The target was the dATP triphosphohydrolase of cyanophage S-2L.

Target sequence: MTLQITETYERLRASHISRWGIVQTTYPQNIAEHMWRVWLLCRDWGAAAGMPQHTVRQACEFALVHDLAEIRTGDAPTPHKTPELKELLAGIEAQIVPEVAELEATMAPEARELWKFCDTAEAVLFLKVNGLGAHAYDVQHLLMEQMKRRLMDSVLDVEVQDELMFQFERTIKKT

Starting minibinder sequence: MRERLREFFARVSDNPEEDADALLRDLRERRPETFNELVKAARRFLFDNGLDLPAEQQRELREILRG

In silico complex, binder last:
Amino acid sequence: MTLQITETYERLRASHISRWGIVQTTYPQNIAEHMWRVWLLCRDWGAAAGMPQHTVRQACEFALVHDLAEIRTGDAPTPHKTPELKELLAGIEAQIVPEVAELEATMAPEARELWKFCDTAEAVLFLKVNGLGAHAYDVQHLLMEQMKRRLMDSVLDVEVQDELMFQFERTIKKT
Amino acid sequence: MRERLREFFARVSDNPEEDADALLRDLRERRPETFNELVKAARRFLFDNGLDLPAEQQRELREILRG
């Protein structure tokens, strides 16, 4: 087995990688499920916010693949990273899935912010339905605060920011 | 603008006159040069003062700031 993922059958293993290792949930969400849900949010919310179609397509394409390196590394982020360790980890991920690293490097800033908002929103929505106990509740609300702060600080136009928040609020109310 | 802000804060704040005046002072000090900068500054003010308002009320504030 080499470090790089080169084959379709290897990428299909995304459904083997569980998320939420230290948060109690009703079932172990896998990264394929997560990535598809992020894609859906990017598509629907990007369109509703009136973002250019090419920007929404970039975010959607990245969403479907953004966690593929976890097929090799697992979903266990290092809690005490130095800048050198973070750079080493990013380099390893780029060796595992160079095509994903290329997508990320060429994304417009607006596409990256749409993707990041939707990625964090998916986590909040998942925990709303599936999180168990006080710790899951605390994580859900921490992620929501982080999502709001990043969106507020982003390069996205304020009208886009408002529509993304409206879509999130509307979705979580039904969730 | 000032009067519309007071009316807005009357619905969303425990100290509407004080919060409206504080926002206007903050915006004058930051000297935002574009509408986008103005709205972002107001949003930061709301967040920093614990006014985590729903998107509909944030949009209303944006329209007040537009004129």

All structures and outcomes described here were computed from models of the binding interface, and none was measured.

## Round 1

The first change was Arg62Tyr, in helix 4 of the binder. The arginine had rested against target Val158 and Glu159 and formed a salt bridge with Asp162. Predicted binding was reduced, so the starting design remained the current lead. Tyrosine still touched Val158 and hydrogen-bonded to Glu159, but the bridge to Asp162 disappeared, as did one between binder Arg66 and Glu159. This acidic patch probably favored a positive partner.

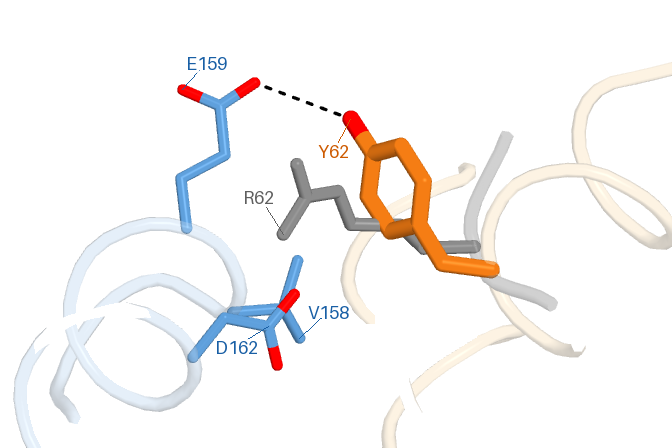
Arg62Tyr beside target Val158, Glu159 and Asp162, with the old side chain in gray, the new one in orange and target residues in blue. Each close-up shows one of several predicted models, with close polar atoms joined by dashes; the text goes by what most predictions agree on, which may be fewer bonds.

## Round 2

Arg44Tyr replaced a helix 3 arginine that touched target Met152 and paired with Asp153, while lying near the like-charged Arg149. The modelled interface deteriorated sharply. The variant could not be placed reliably on the target, suggesting that the salt bridge outweighed any relief from charge repulsion.

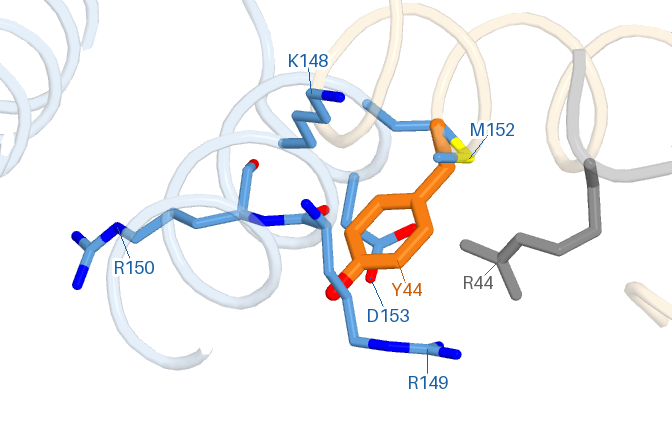
Arg44Tyr, overlaid on the earlier design's pose, near target Arg149, Met152 and Asp153.

## Round 3

Arg44Met + Ala55Gly + Gln58Ala + Arg62Met altered both of those arginines, an alanine set against target Met165 and Phe166, and a glutamine that grazed Asp162. Together they were predicted to impair binding severely, and no dependable complex emerged. Removing the partners of target Asp153 and Asp162 was a plausible cause, although no change was isolated.

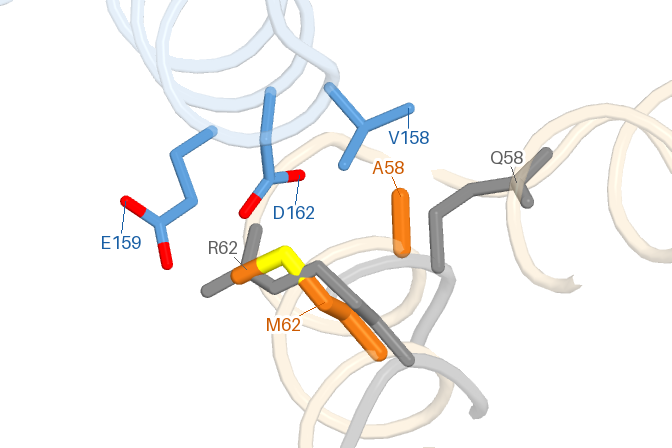
Arg62Met and Gln58Ala with target Val158, Glu159 and Asp162.

## Round 4

Next came Asn36Arg + Val39Leu + Arg43Thr + Asp52Trp. Binder Asn36 and Val39 had contacted target Val158, Arg43 had bonded to target Gln161 and Asp162, and Asp52 had paired with target Lys148. Predicted binding was greatly reduced. The binder's position became uncertain, perhaps through a combination of lost salt bridges and added bulk.

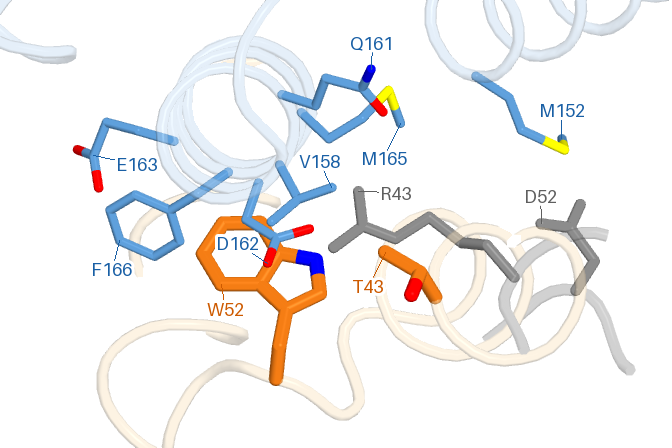
Asp52Trp and Arg43Thr, overlaid on the earlier design's pose, near target Met152, Gln161, Asp162 and Met165.

## Round 5

Val39Ala + Arg43Lys + Arg44Leu + Glu56Arg affected a contact with target Val158, the salt bridges to Asp162 and Asp153, and a marginal contact with Phe166. The modelled interface deteriorated badly, leaving no trustworthy arrangement to inspect. Keeping a positive charge at binder position 43 was not enough in this combination.

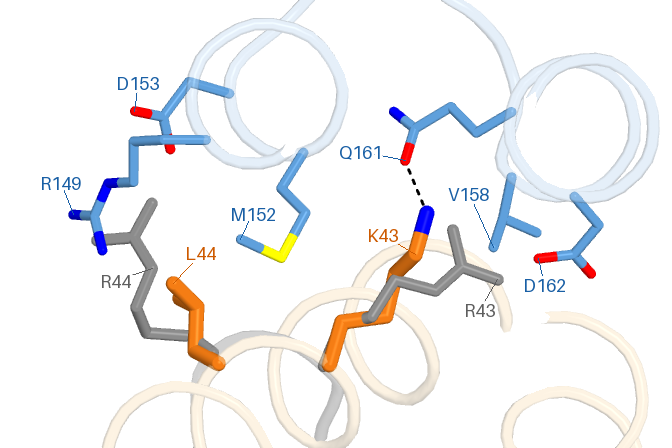
Arg43Lys and Arg44Leu near target Met152, Asp153, Gln161 and Asp162.

## Round 6

Leu5Ile + Leu53Met + Pro54Ser + Gln58Met spanned three parts of the binder. Leu5 in helix 1 had no consistent target contact, the loop residues Leu53 and Pro54 skimmed target Glu169, and Gln58 in helix 4 just reached target Asp162. Predicted binding was improved, and this variant became the current lead.

Met58 now lay against target Met165, while Met53 brushed target Lys148, Ser54 stayed near Glu169 and Ile5 remained unengaged. Binder Asp52 lost its packing against Lys148 but kept the salt bridge. The nonpolar contact between Met58 and Met165 was a likely contributor, but the four changes were not tested separately.

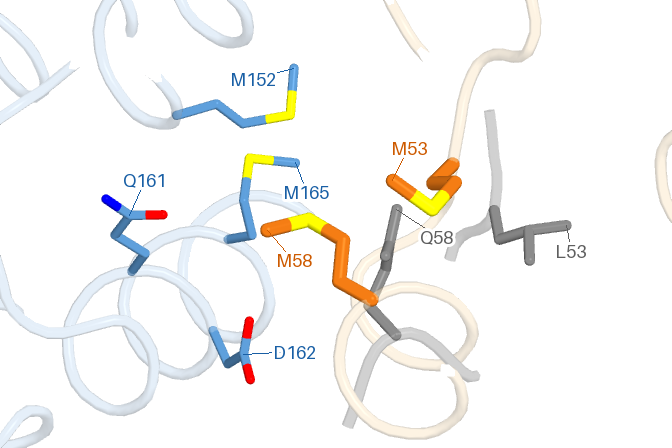
Gln58Met and Leu53Met with target Met152, Gln161, Asp162 and Met165.

## Round 7

In Asn36Phe + Arg43Met + Ala55Gly + Arg59Lys, the first three original residues had hydrogen-bonded to target Val158, Gln161 and Glu169, respectively. Arg43 had also paired with target Asp162, which Arg59 scarcely reached. The set was predicted to impair binding heavily and gave no reliable placement. Nonpolar side chains at positions 36 and 43 could not supply the former polar bonds, which may have contributed.

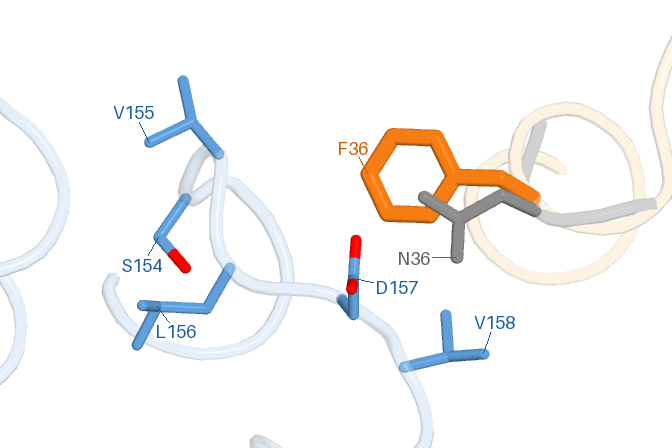
Asn36Phe, overlaid on the earlier design's pose, beside target Ser154 through Val158.

## Round 8

Phe47Glu put a charge in place of a helix 3 ring that lay across target Glu145, Arg149 and Met152. Predicted binding was strongly reduced, even though the glutamate formed a salt bridge with Arg149 and still touched Met152. The site appeared to favor a broad nonpolar surface, which can cover methionine and the hydrocarbon stems of charged side chains.

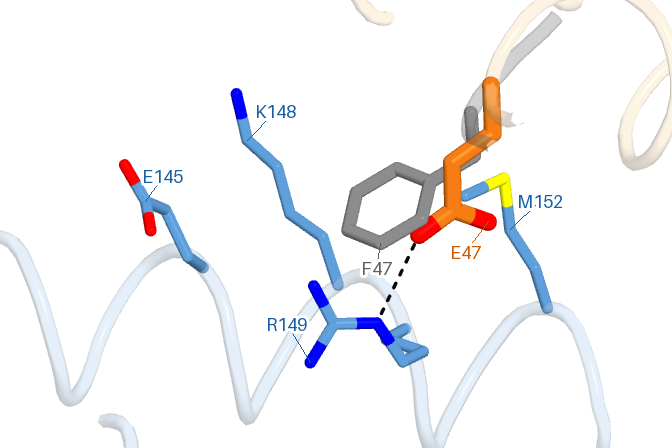
Phe47Glu among target Glu145, Lys148, Arg149 and Met152.

## Round 9

Asn36Ile + Val39Ala + Asp52Glu + Ser54Asn changed two neighbors of target Val158, the partner of target Lys148 and a residue at the edge of target Glu169. A large deterioration of the modelled interface followed. Without a credible pose, a looser hold around Val158 could only be offered as one possible cause.

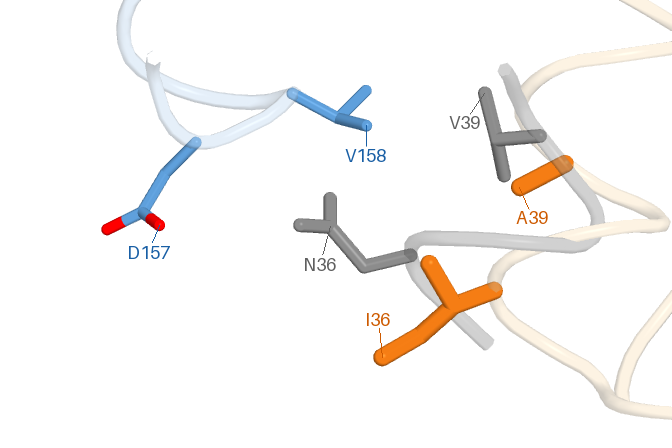
Asn36Ile and Val39Ala with target Asp157 and Val158.

## Round 10

Ser54Phe enlarged a loop residue that had made only glancing contact with target Glu169. This was predicted to impair binding. The ring did settle against Glu169, so the contacts alone did not explain the loss.

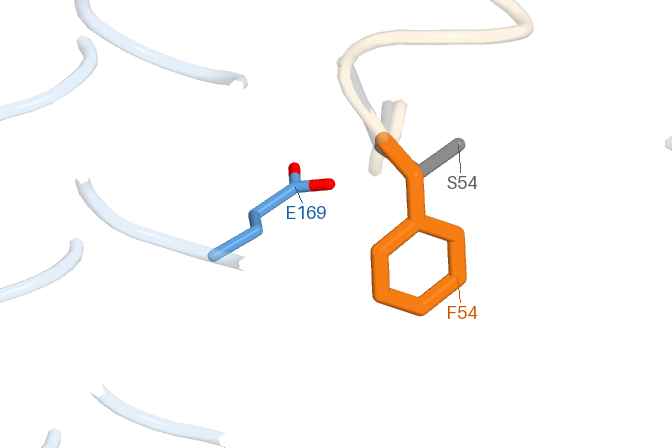
Ser54Phe beside target Glu169.

## Round 11

Asp48Leu removed a helix 3 carboxylate that formed a salt bridge with target Arg149 in the current lead. The modelled interface deteriorated. Leucine found no lasting contact with the target, so the charge pair was apparently lost without compensation.

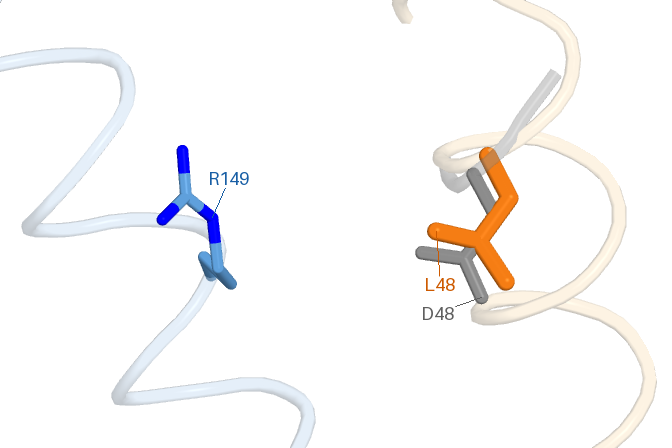
Asp48Leu with target Arg149.

## Round 12

Phe47Ile exchanged the ring against target Glu145, Arg149 and Met152 for a smaller, branched side chain. Predicted binding was reduced, though less than with glutamate. Isoleucine retained Arg149 and Met152 but lost Glu145. New contacts from binder Met53 and Met58 to Met152, and from Met58 to target Asp162, did not make up the difference. Both nonpolar character and the reach of the ring therefore seemed to matter.

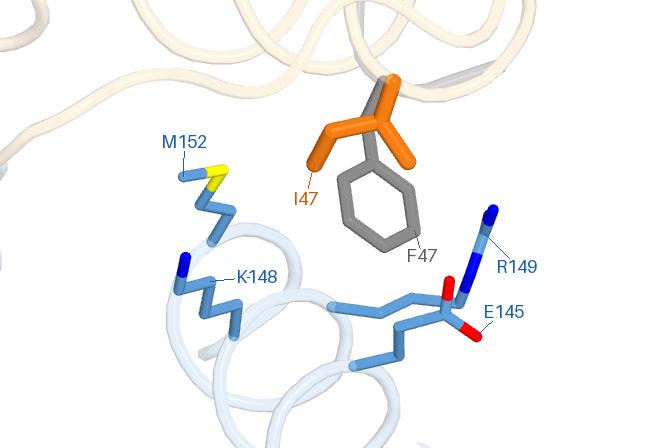
Phe47Ile among target Glu145, Lys148, Arg149 and Met152.

## Round 13

Val39Pro + Lys40Ser + Asp52Asn + Ala55Phe involved residues touching target Val158, Lys148, Met165 and Phe166. Binder Lys40 had also hydrogen-bonded to the backbone of target Ser154 and Leu156. Predicted binding was much reduced, and the complex could not be modelled with confidence. Proline within a helix, lost polar bonds and crowding at position 55 were all possible causes.

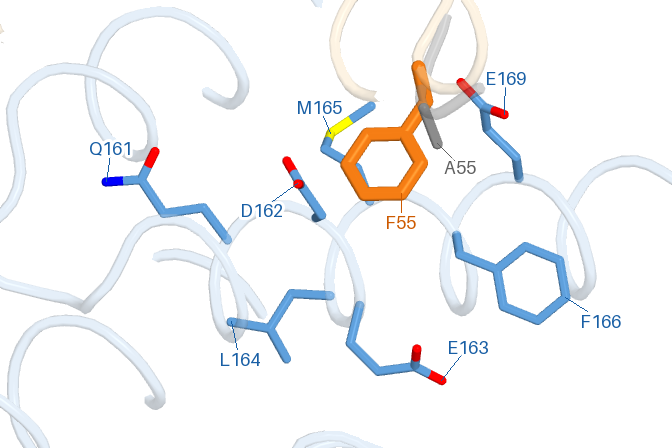
Ala55Phe, overlaid on the earlier design's pose, near target Asp162, Met165, Phe166 and Glu169.

## Round 14

Val39Phe + Arg43Gln + Phe47Met + Arg59Phe replaced the valine beside target Val158, two arginines near target Asp162 and the ring over target Met152. The modelled interface deteriorated severely, with no well-defined binding mode. Losing the Arg43 salt bridge along with the Phe47 ring may have been responsible.

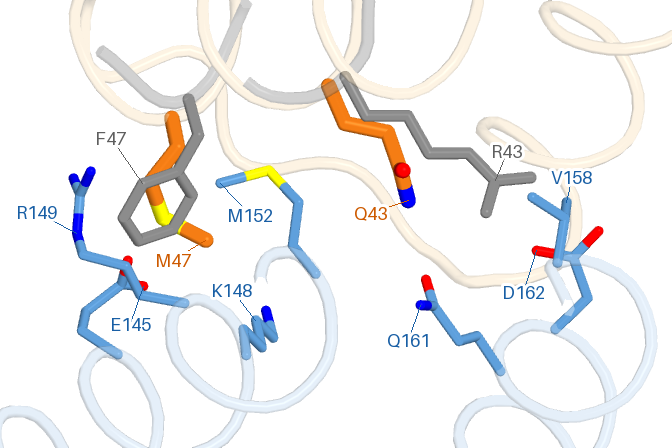
Phe47Met and Arg43Gln near target Arg149, Met152, Gln161 and Asp162.

## Round 15

Asn36Phe + Met53Arg + Ala55Arg + Arg59Tyr altered close contacts with target Val158, Met165 and Phe166, along with faint ones with Lys148 and Asp162. The combination was predicted to impair binding greatly. Its placement was unreliable, so any explanation was tentative, but a long, charged residue at position 55 may have fitted poorly against Met165 and Phe166.

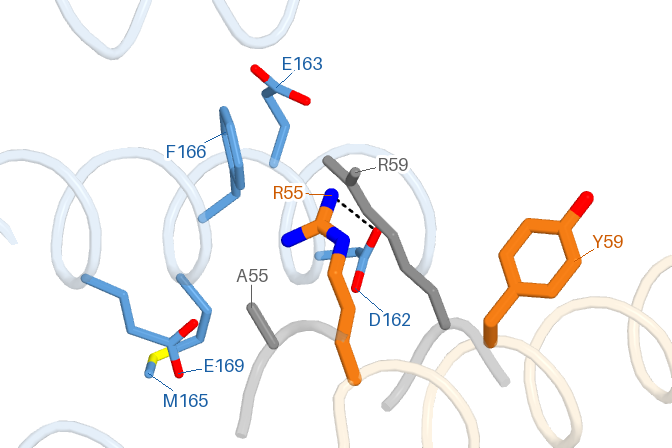
Ala55Arg and Arg59Tyr near target Asp162, Met165, Phe166 and Glu169.

## Round 16

Ala55Leu enlarged the helix 4 alanine that sat against target Met165 and Phe166 and hydrogen-bonded through its backbone to Glu169. Predicted binding was reduced. Leucine touched Asp162 as well as Met165 and Phe166, but the backbone bond was lost. So were the links from binder Arg43, Asp52 and Met58 to target Gln161, Lys148 and Met165, respectively. The extra bulk probably shifted the binder out of its close fit.

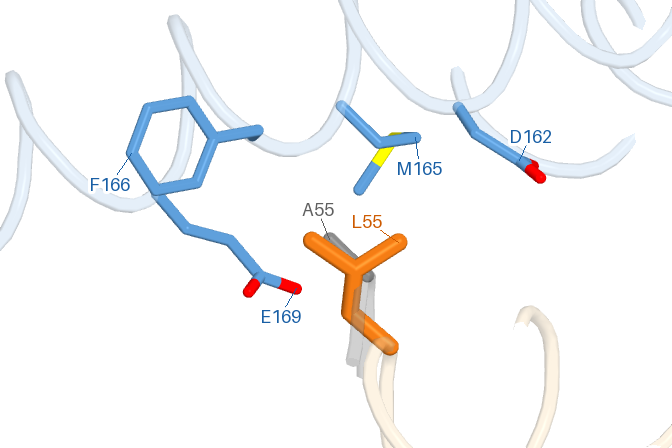
Ala55Leu with target Asp162, Met165, Phe166 and Glu169.

## Round 17

Asn36Gln added one methylene to a helix 3 side chain that touched target Val158 and hydrogen-bonded to its backbone. The modelled interface improved, and the change was carried into the current lead. Glutamine preserved both interactions, while adding contact with target Asp157 and a hydrogen bond to Glu159. It seemed to offer the same amide chemistry with more useful reach.

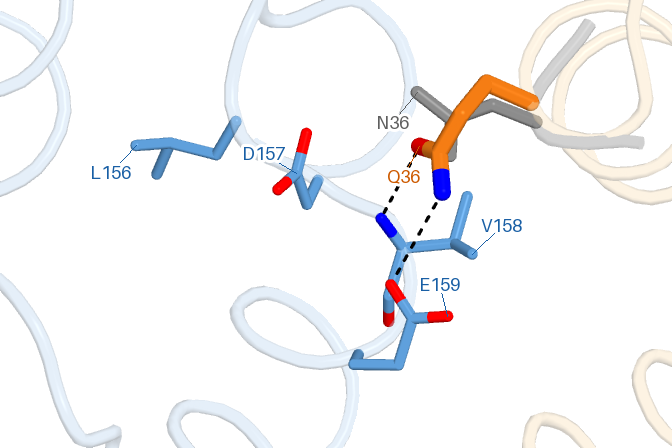
Asn36Gln beside target Leu156, Asp157, Val158 and Glu159.

## The final design and the target's preferences

The best design overall carried Leu5Ile + Asn36Gln + Leu53Met + Pro54Ser + Gln58Met, and its predicted binding was greatly improved over the start, with a confidently modelled interface.

Final sequence: MRERIREFFARVSDNPEEDADALLRDLRERRPETFQELVKAARRFLFDNGLDMSAEQMRELREILRG

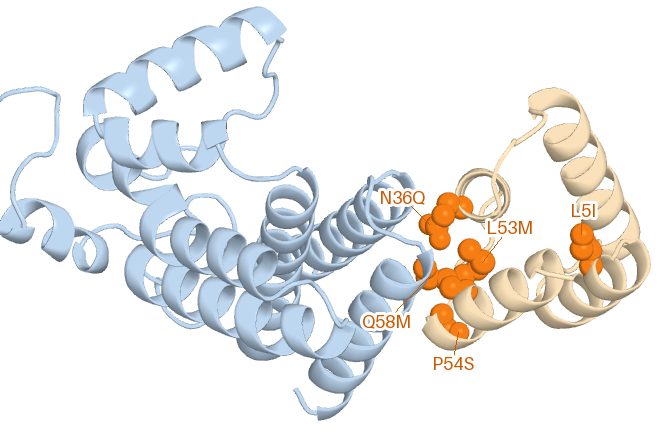
The final complex, with the target in pale blue, the binder in pale orange and side chains that differ from the start as orange spheres.

The predictions favored a binder whose helices 3 and 4, with the loop between them, complemented the target's charges. Binder Arg43 and Arg62 paired with target Asp162, Arg44 with Asp153, and Arg66 with Glu159, while binder Asp48 and Asp52 met target Arg149 and Lys148. Around target Val158, binder Val39 supplied nonpolar contact, and Gln36 and Lys40 reached the target backbone with hydrogen bonds. The other nonpolar sites differed in the size they accommodated: an aromatic ring at position 47 over target Met152, a small alanine at 55 against target Met165 and Phe166, and, on less direct evidence, methionine at 58 beside Met165.

Single changes argued against removing the charge at binder positions 44, 48 or 62, giving up the ring at 47, or adding bulk at 54 or 55. Positions 39, 40, 43 and 52 were changed only in combinations, and 66 not at all, so their individual importance remained uncertain. Overall, the predictions favored preserving the salt bridges and close fit while extending contacts with flexible side chains suited to their neighbors.